Mutating a minibinder against a Prp3 C-terminal domain protein

The starting design is a helical minibinder of 73 residues that rests its first and third helices against its target, a small nuclear ribonucleoprotein Prp3 C-terminal domain-containing protein.

Target sequence: MIFSRVFFMFHHIRARRKREHIRALAELMSIRGVCKHGYPGFLYVEGEDVSIQKYLKEIKRMKWQSVEVRRKEQQELRDTDCTIDRKVQRLQGPFTVVEVDTSKELSEILRTAGLGDFLHKAMVGTG

Starting binder sequence: MTEDEAFAISEELTRRTYRLRKMSAAGRPEEAIRRLEAIRARIKELGPGKLPFLFVGWQVDLELRNARKRAAQ

The predicted pose of the binder on its target:
Amino acid sequence: MIFSRVFFMFHHIRARRKREHIRALAELMSIRGVCKHGYPGFLYVEGEDVSIQKYLKEIKRMKWQSVEVRRKEQQELRDTDCTIDRKVQRLQGPFTVVEVDTSKELSEILRTAGLGDFLHKAMVGTG
Amino acid sequence: MTEDEAFAISEELTRRTYRLRKMSAAGRPEEAIRRLEAIRARIKELGPGKLPFLFVGWQVDLELRNARKRAAQ
């Protein structure tokens, strides 16, 4: 099975309907994430690749002034690695998207989860 | 500078960038471009590879693209 994580950058994420949909889709599709709403907007999500691909499509279908997938990582797991949540999962707790107000808060959550390098690479880009 | 100080500066530059987006959208894209370029130069002096300045740097580049597009119309 394949575990994936994705970082999105948005011009903004402000409409309550869109913010709720970001969270509701994650709950429906068994995805964990962190969203920095406002101007600008950022979204980190992780989960099984099949779910992540469906989530990407649904997020992109929403009308955004600007949205960009900045970084996507995948890890293939063997069938003998049945404890996926403990090996590749970085976020803990229920399937949902946690919302924060500042990039500092986003950074703190992701770094605490061991995603500091991932975030830095997403912000720098591929070059 | 500490990372907390860098985030505070980044937050201030974010607010300025938002106001310059409004200026650009209100029909003054050339003035917005000049001021956005100044913010980008300031970020370069402060340390463009530091995470707080990467966040705002991305915004500034986005708003420069938008303003330049408006100015060309």

On the binder's third helix, L51, L54, F55 and W58 cover a largely nonpolar target surface that includes M9, F10, P40, F42, L106, L119, M123 and V124. Further along, Q59, L62 and E63 gather around the target's H11 and Y39. On the first helix, E3 and D4 form salt bridges with the target's R111 and K104, F7 lies against K104, and Y18 and R21 reach the target's R14 and H11, respectively. Every structure and outcome here is a computed prediction, untested by experiment.

Is predicted binding gained or reduced with F55W+L62A? Reduced, and by a lot. In the starting design, the binder's F55 sits among the target's F42, S103, L106, L119 and M123, while L62 leans on the target's H11. The mutant cannot be placed reliably on the target, and this pair alone cannot show which mutation is responsible.

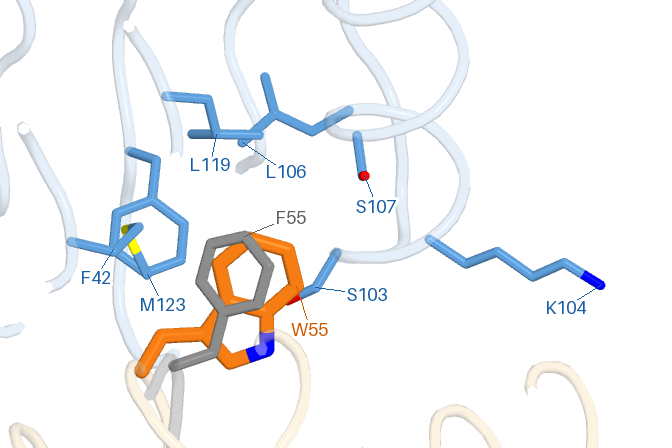
F55W is shown near the target's F42, L106, L119 and M123, with the old side chain gray, the new one orange and target residues blue. Throughout, dashed lines are the polar contacts of just the one model drawn; the text follows the consensus of the predictions, so the two can differ.

Would F55W alone strengthen the binder's grip? No, the predicted grip is far weaker. Tryptophan touches the same target residues as phenylalanine, so the contacts do not explain the loss, though the larger ring may fit less comfortably. F55W is enough for a large drop without L62A.

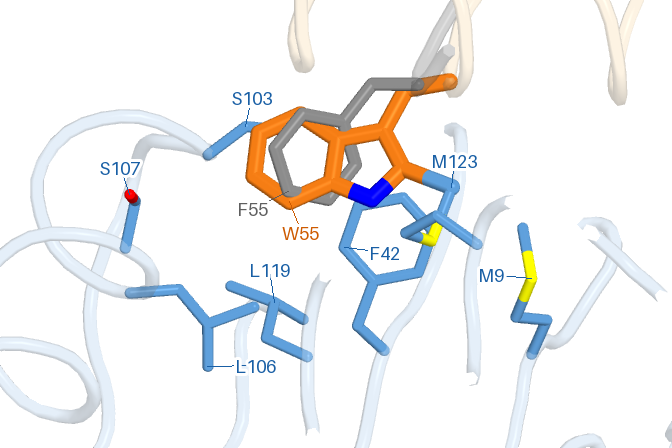
F55W is shown among the target's M9, F42, L106, L119 and M123.

Where does the E63D mutant land relative to the best design so far, still the starting one? Far below it in predicted binding. The binder's E63 forms hydrogen bonds with the target's H11 and Y39, whereas aspartate keeps only Y39. The charge is unchanged, which suggests that a side chain one carbon shorter cannot reach both partners.

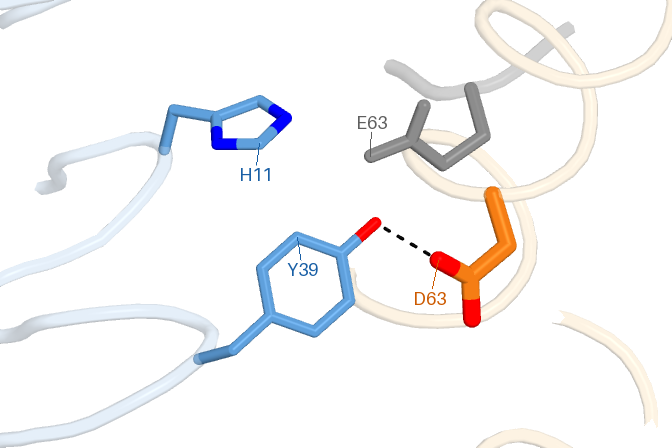
E63D is shown beside the target's H11 and Y39.

Does W58Y hurt or help binding? Neither, as the prediction is about the same. Tyrosine keeps tryptophan's contacts with the target's M9, P40 and F42 and gives up F10. A smaller aromatic ring apparently covers enough of this surface, but the mutation is not kept.

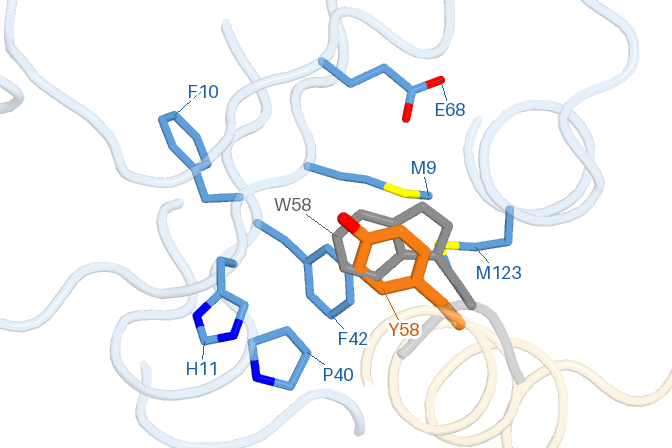
W58Y is shown with the target's M9, F10, P40 and F42.

Does Y18E+F55W retain, exceed or fall short of the predicted binding of the best design so far? It falls short. E18 replaces tyrosine's hydrogen bond to the target's R14 with a salt bridge and stays against Y39, while W55 loses the target's L106. Elsewhere, the binder's R21 leaves H11, and its W58 trades contact with F42 for a hydrogen bond to the target's E68. The drop is smaller than with F55W alone, so Y18E may offset some of the harm.

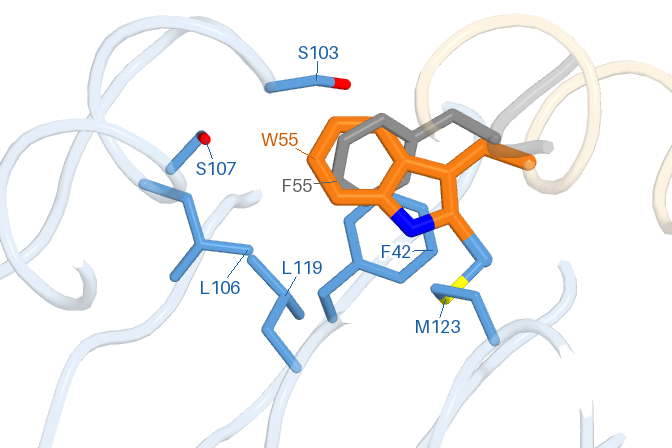
F55W is shown with the target's F42, S103, L106, L119 and M123.

Might T14I+R21K be expected to bind more poorly? Yes, much poorer binding is expected. The binder's T14 only grazes the target's Y39 and P40, and R21 rests against its H11. Isoleucine adds bulk and lysine lacks arginine's flat end group, but with no dependable model of this complex, neither change can be singled out.

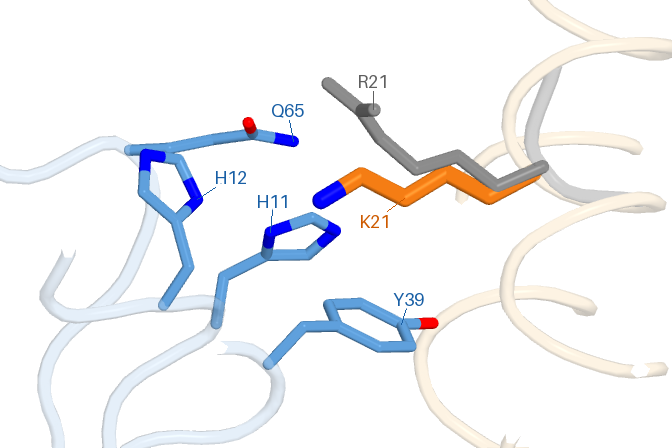
R21K is shown near the target's H11, Y39 and Q65, with the mutant laid onto the earlier design's pose.

Is binding gained or reduced with E3Q+T17W? Sharply reduced, according to the prediction. Glutamine removes the charge that pairs E3 with the target's R111, and tryptophan puts a large ring where T17 just brushes the target's Y39. Either could matter, and the mutant's position is too uncertain to decide.

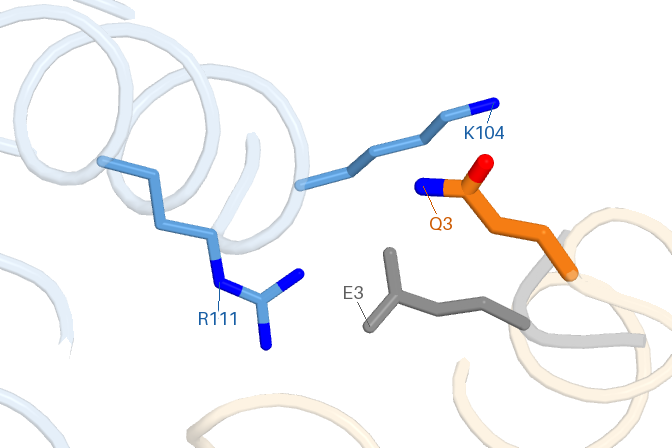
E3Q is shown near the target's K104 and R111, with the mutant overlaid on the earlier design's pose.

Would Y18F+L54H tighten the binder's hold? No, the modelled hold is much weaker. Lacking a hydroxyl, F18 stays against the target's Y39 but loses the hydrogen bond to R14. H54 keeps leucine's contacts with the target's M123 and V124 but loses H120. The binder's R21 also leaves H11, and its G49 backbone no longer bonds to H120. With losses around both sites, the blame cannot be divided.

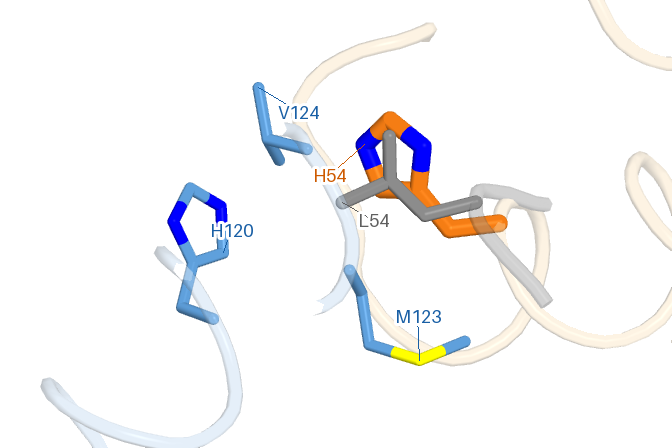
L54H is shown beside the target's H120, M123 and V124.

Where does T14L+L62Q land relative to the best design so far? Far below it, with no trustworthy placement predicted. Leucine enlarges a binder residue at the fringe of the target's Y39 and P40, while glutamine puts a polar group where L62 meets the target's H11. Crowding and lost nonpolar contact are both possible causes.

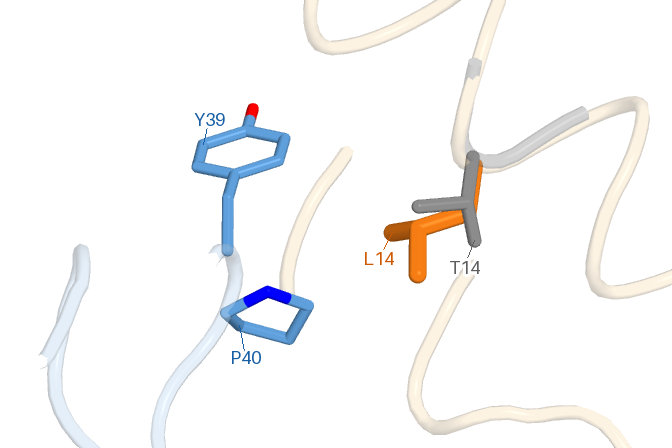
T14L is shown near the target's Y39 and P40, with the mutant superimposed on the earlier design's pose.

Does F7R hurt or help? It hurts predicted binding badly. The binder's F7 lies along the target's K104, and arginine would bring a positive charge next to that lysine. Repulsion is plausible, although the mutant yields no reliable structure in which to check it.

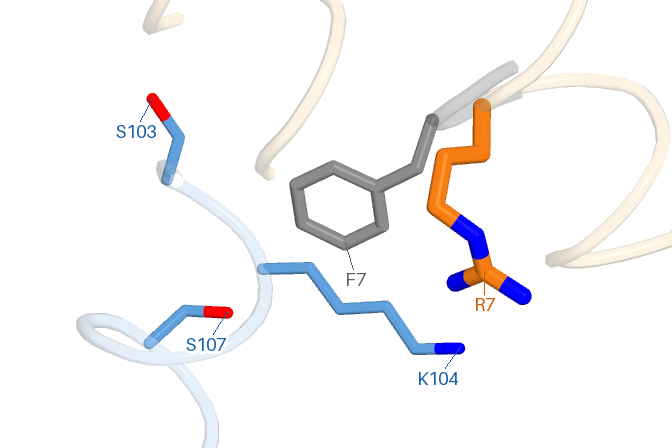
F7R is shown with the target's S103, K104 and S107.

Does F7E retain, exceed or fall short of the predicted binding of the best design so far? It falls far short. Glutamate still touches the target's K104 but forms no salt bridge, and the binder's L51 loses the target's M123. Since both charges fare badly, what probably matters is a broad nonpolar face against the lysine's carbon chain.

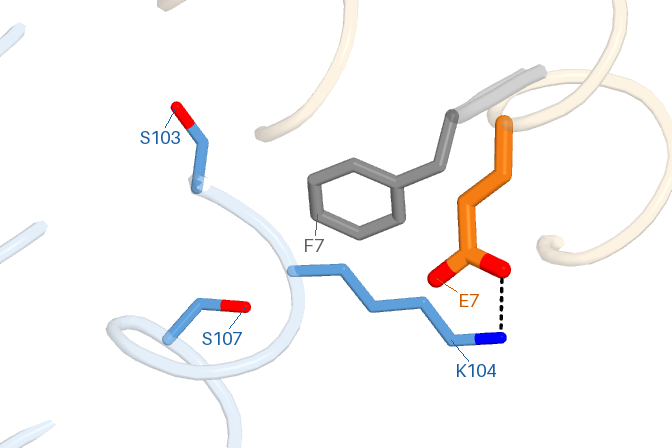
F7E is shown beside the target's S103, K104 and S107.

Might the F55L mutant be expected to bind more poorly? Yes, far poorer binding is expected. Leucine keeps the target's F42 and M123 but no longer reaches S103, L106 or L119. Being nonpolar seems insufficient when the side chain leaves part of this pocket empty.

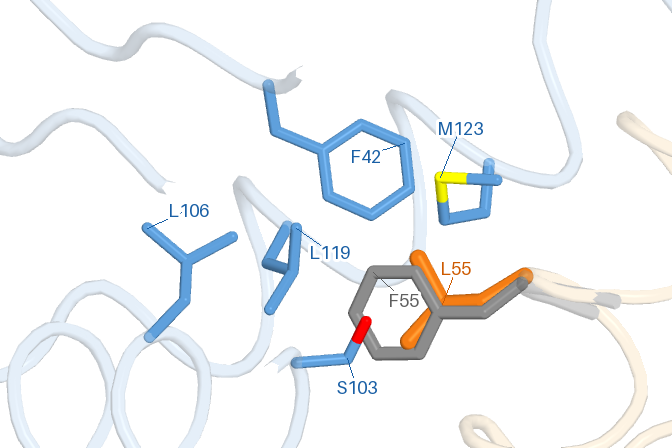
F55L is shown among the target's F42, S103, L106, L119 and M123.

Is predicted binding gained or reduced with F55T? Greatly reduced, and no clear binding arrangement emerges. Threonine is short, branched and partly polar, so it probably cannot span the pocket from the target's F42 to L119 as phenylalanine does.

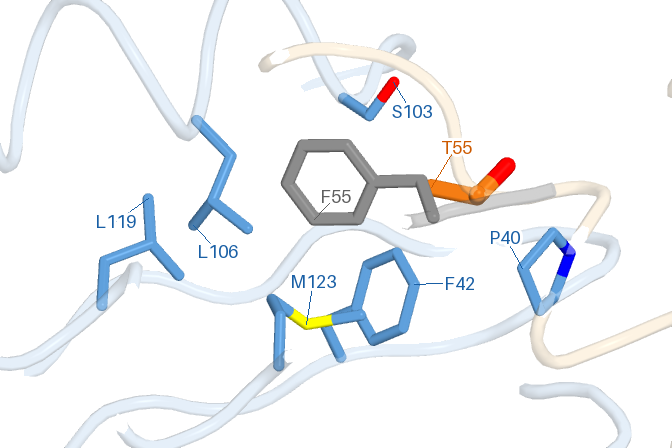
F55T is shown near the target's F42, L106, L119 and M123, with the mutant laid onto the earlier design's pose.

Would Q59M+L62I strengthen the grip? No, predicted binding stays roughly where it was. M59 keeps glutamine's contacts with the target's Y39 and P40 and adds H11, while I62 nearly loses the contact that leucine has with H11. The binder's F7 also picks up the target's S103. A gain and a loss may cancel, or both mutations may be neutral, and neither is kept.

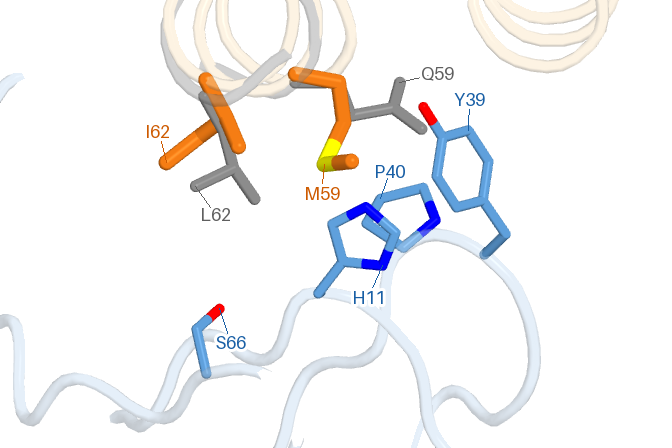
Q59M+L62I is shown with the target's H11, Y39, P40 and S66.

Where does F7T land relative to the best design so far? Far below it in the predictions. Threonine loses the target's K104 and finds no lasting partner. Contacts shift elsewhere too: the binder's L51 trades M123 for R111, F55 adds S107, and G49 loses its backbone bond to H120. This suggests that the F7 ring helps seat the whole binder.

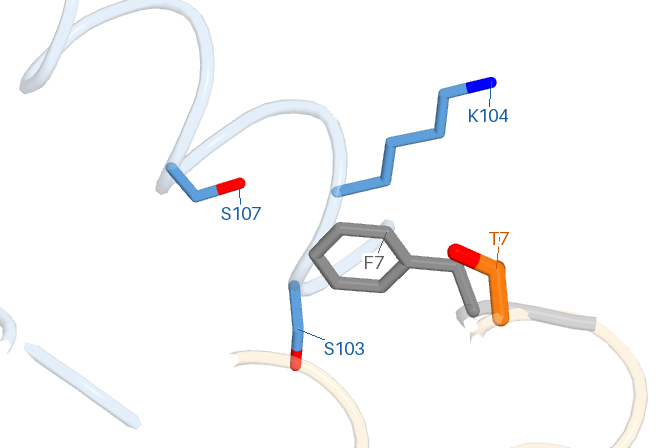
F7T is shown near the target's S103, K104 and S107.

Does F55Q hurt or help? It hurts predicted binding, though less than the other single mutations at this position. Like leucine, glutamine keeps only the target's F42 and M123, so its own contacts do not explain the milder loss. The binder's W58 leaves F42 and gains a hydrogen bond to the target's E68, which may partly compensate.

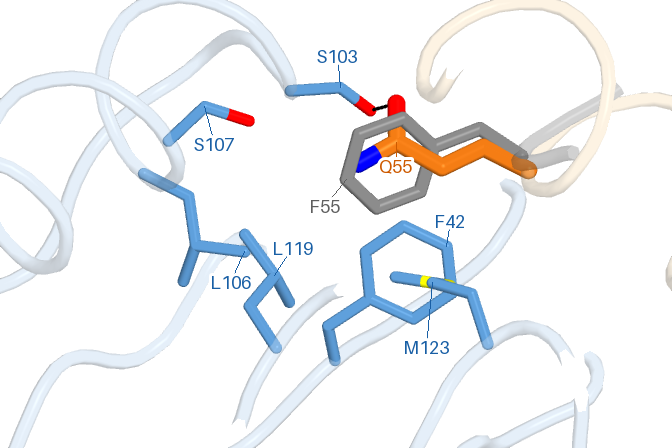
F55Q is shown among the target's F42, L106, L119 and M123.

Does R21Y retain, exceed or fall short of the predicted binding of the best design so far? It exceeds it by a wide margin and becomes the new best design so far. Tyrosine lies against the target's H11, as arginine does, and the binder's F7 gains contact with the target's S103. So small a change in contacts hardly explains the gain, but a rigid aromatic ring may suit the histidine better than a flexible, positively charged chain.

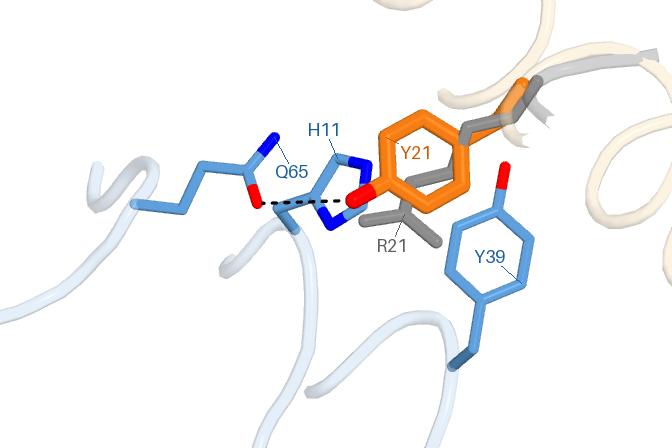
R21Y is shown beside the target's H11, Y39 and Q65.

With R21Y in place, might Y18E+Q59I be expected to bind more poorly? No, it is predicted to bind better, and both mutations are carried forward. In the R21Y design, the binder's Y18 touches the target's Y39 without bonding to R14, whereas E18 keeps Y39 and forms a salt bridge with R14. I59 gives up glutamine's hydrogen bond to Y39 but stays against Y39 and P40 and adds H11. Charge pairing and nonpolar contact may both contribute, as neither mutation is tested alone in this design.

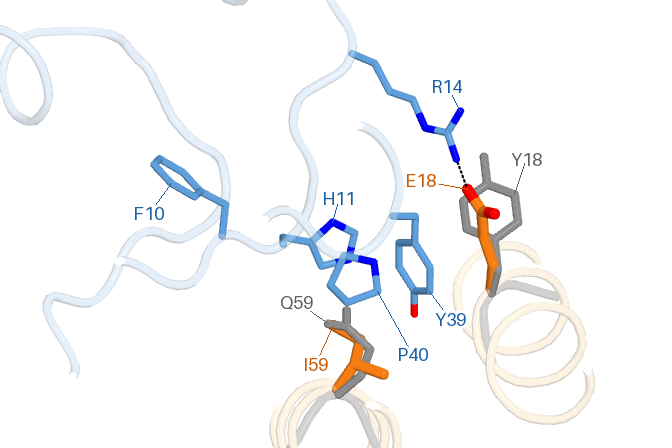
Y18E+Q59I is shown with the target's H11, R14, Y39 and P40.

Is predicted binding gained or reduced when L64I is added? Neither, it is essentially unchanged, and the mutation is not kept. Neither leucine nor isoleucine makes a persistent contact with the target from this binder position, which probably explains the indifference.

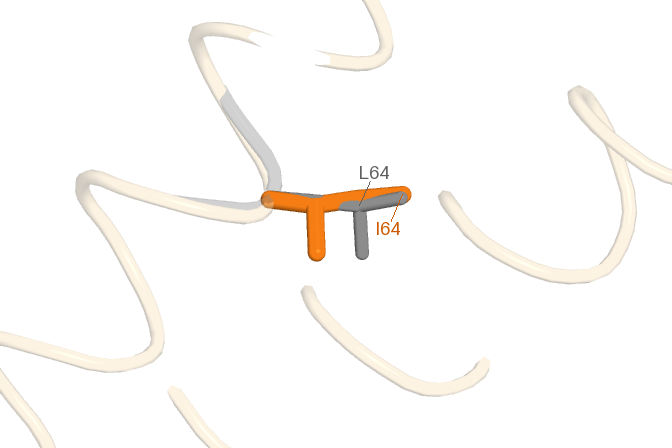
L64I is shown with no target residue close enough to be drawn.

The best design overall is R21Y+Y18E+Q59I, which ranks far above the start and has a confidently predicted interface. In this complex, the binder's Y21 also forms a hydrogen bond with the target's Q65, and T14 rests against the target's Y39.

Final binder sequence: MTEDEAFAISEELTRRTERLYKMSAAGRPEEAIRRLEAIRARIKELGPGKLPFLFVGWIVDLELRNARKRAAQ

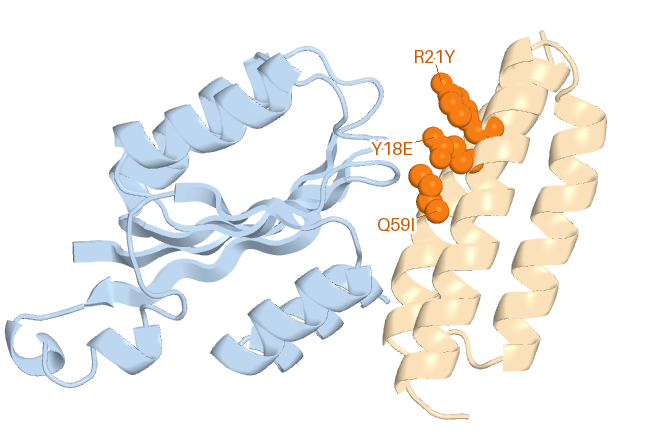
The whole final complex is shown with the target pale blue, the binder pale orange and the side chains of E18, Y21 and I59 as orange spheres.

Against this target, the predictions favor phenylalanine at two binder positions: 55, in the pocket formed by the target's F42, L106, L119 and M123, and 7, along the target's K104. Leucines at 51 and 54 extend the nonpolar contact, and either tryptophan or tyrosine serves at 58. Around the target's H11, R14 and Y39, they favor tyrosine at 21, the full reach of glutamate at 63, and glutamate at 18 together with isoleucine at 59. The best design also keeps L62 against H11 and acidic residues at 3 and 4 opposite the target's R111 and K104, though their separate contributions are untested.

The predictions argue against a larger, smaller or polar side chain at 55, a charged or small one at 7, and a shorter acid at 63. Added bulk at 14 or 17 and histidine at 54 deserve a more tentative caution, because they appear only alongside other mutations.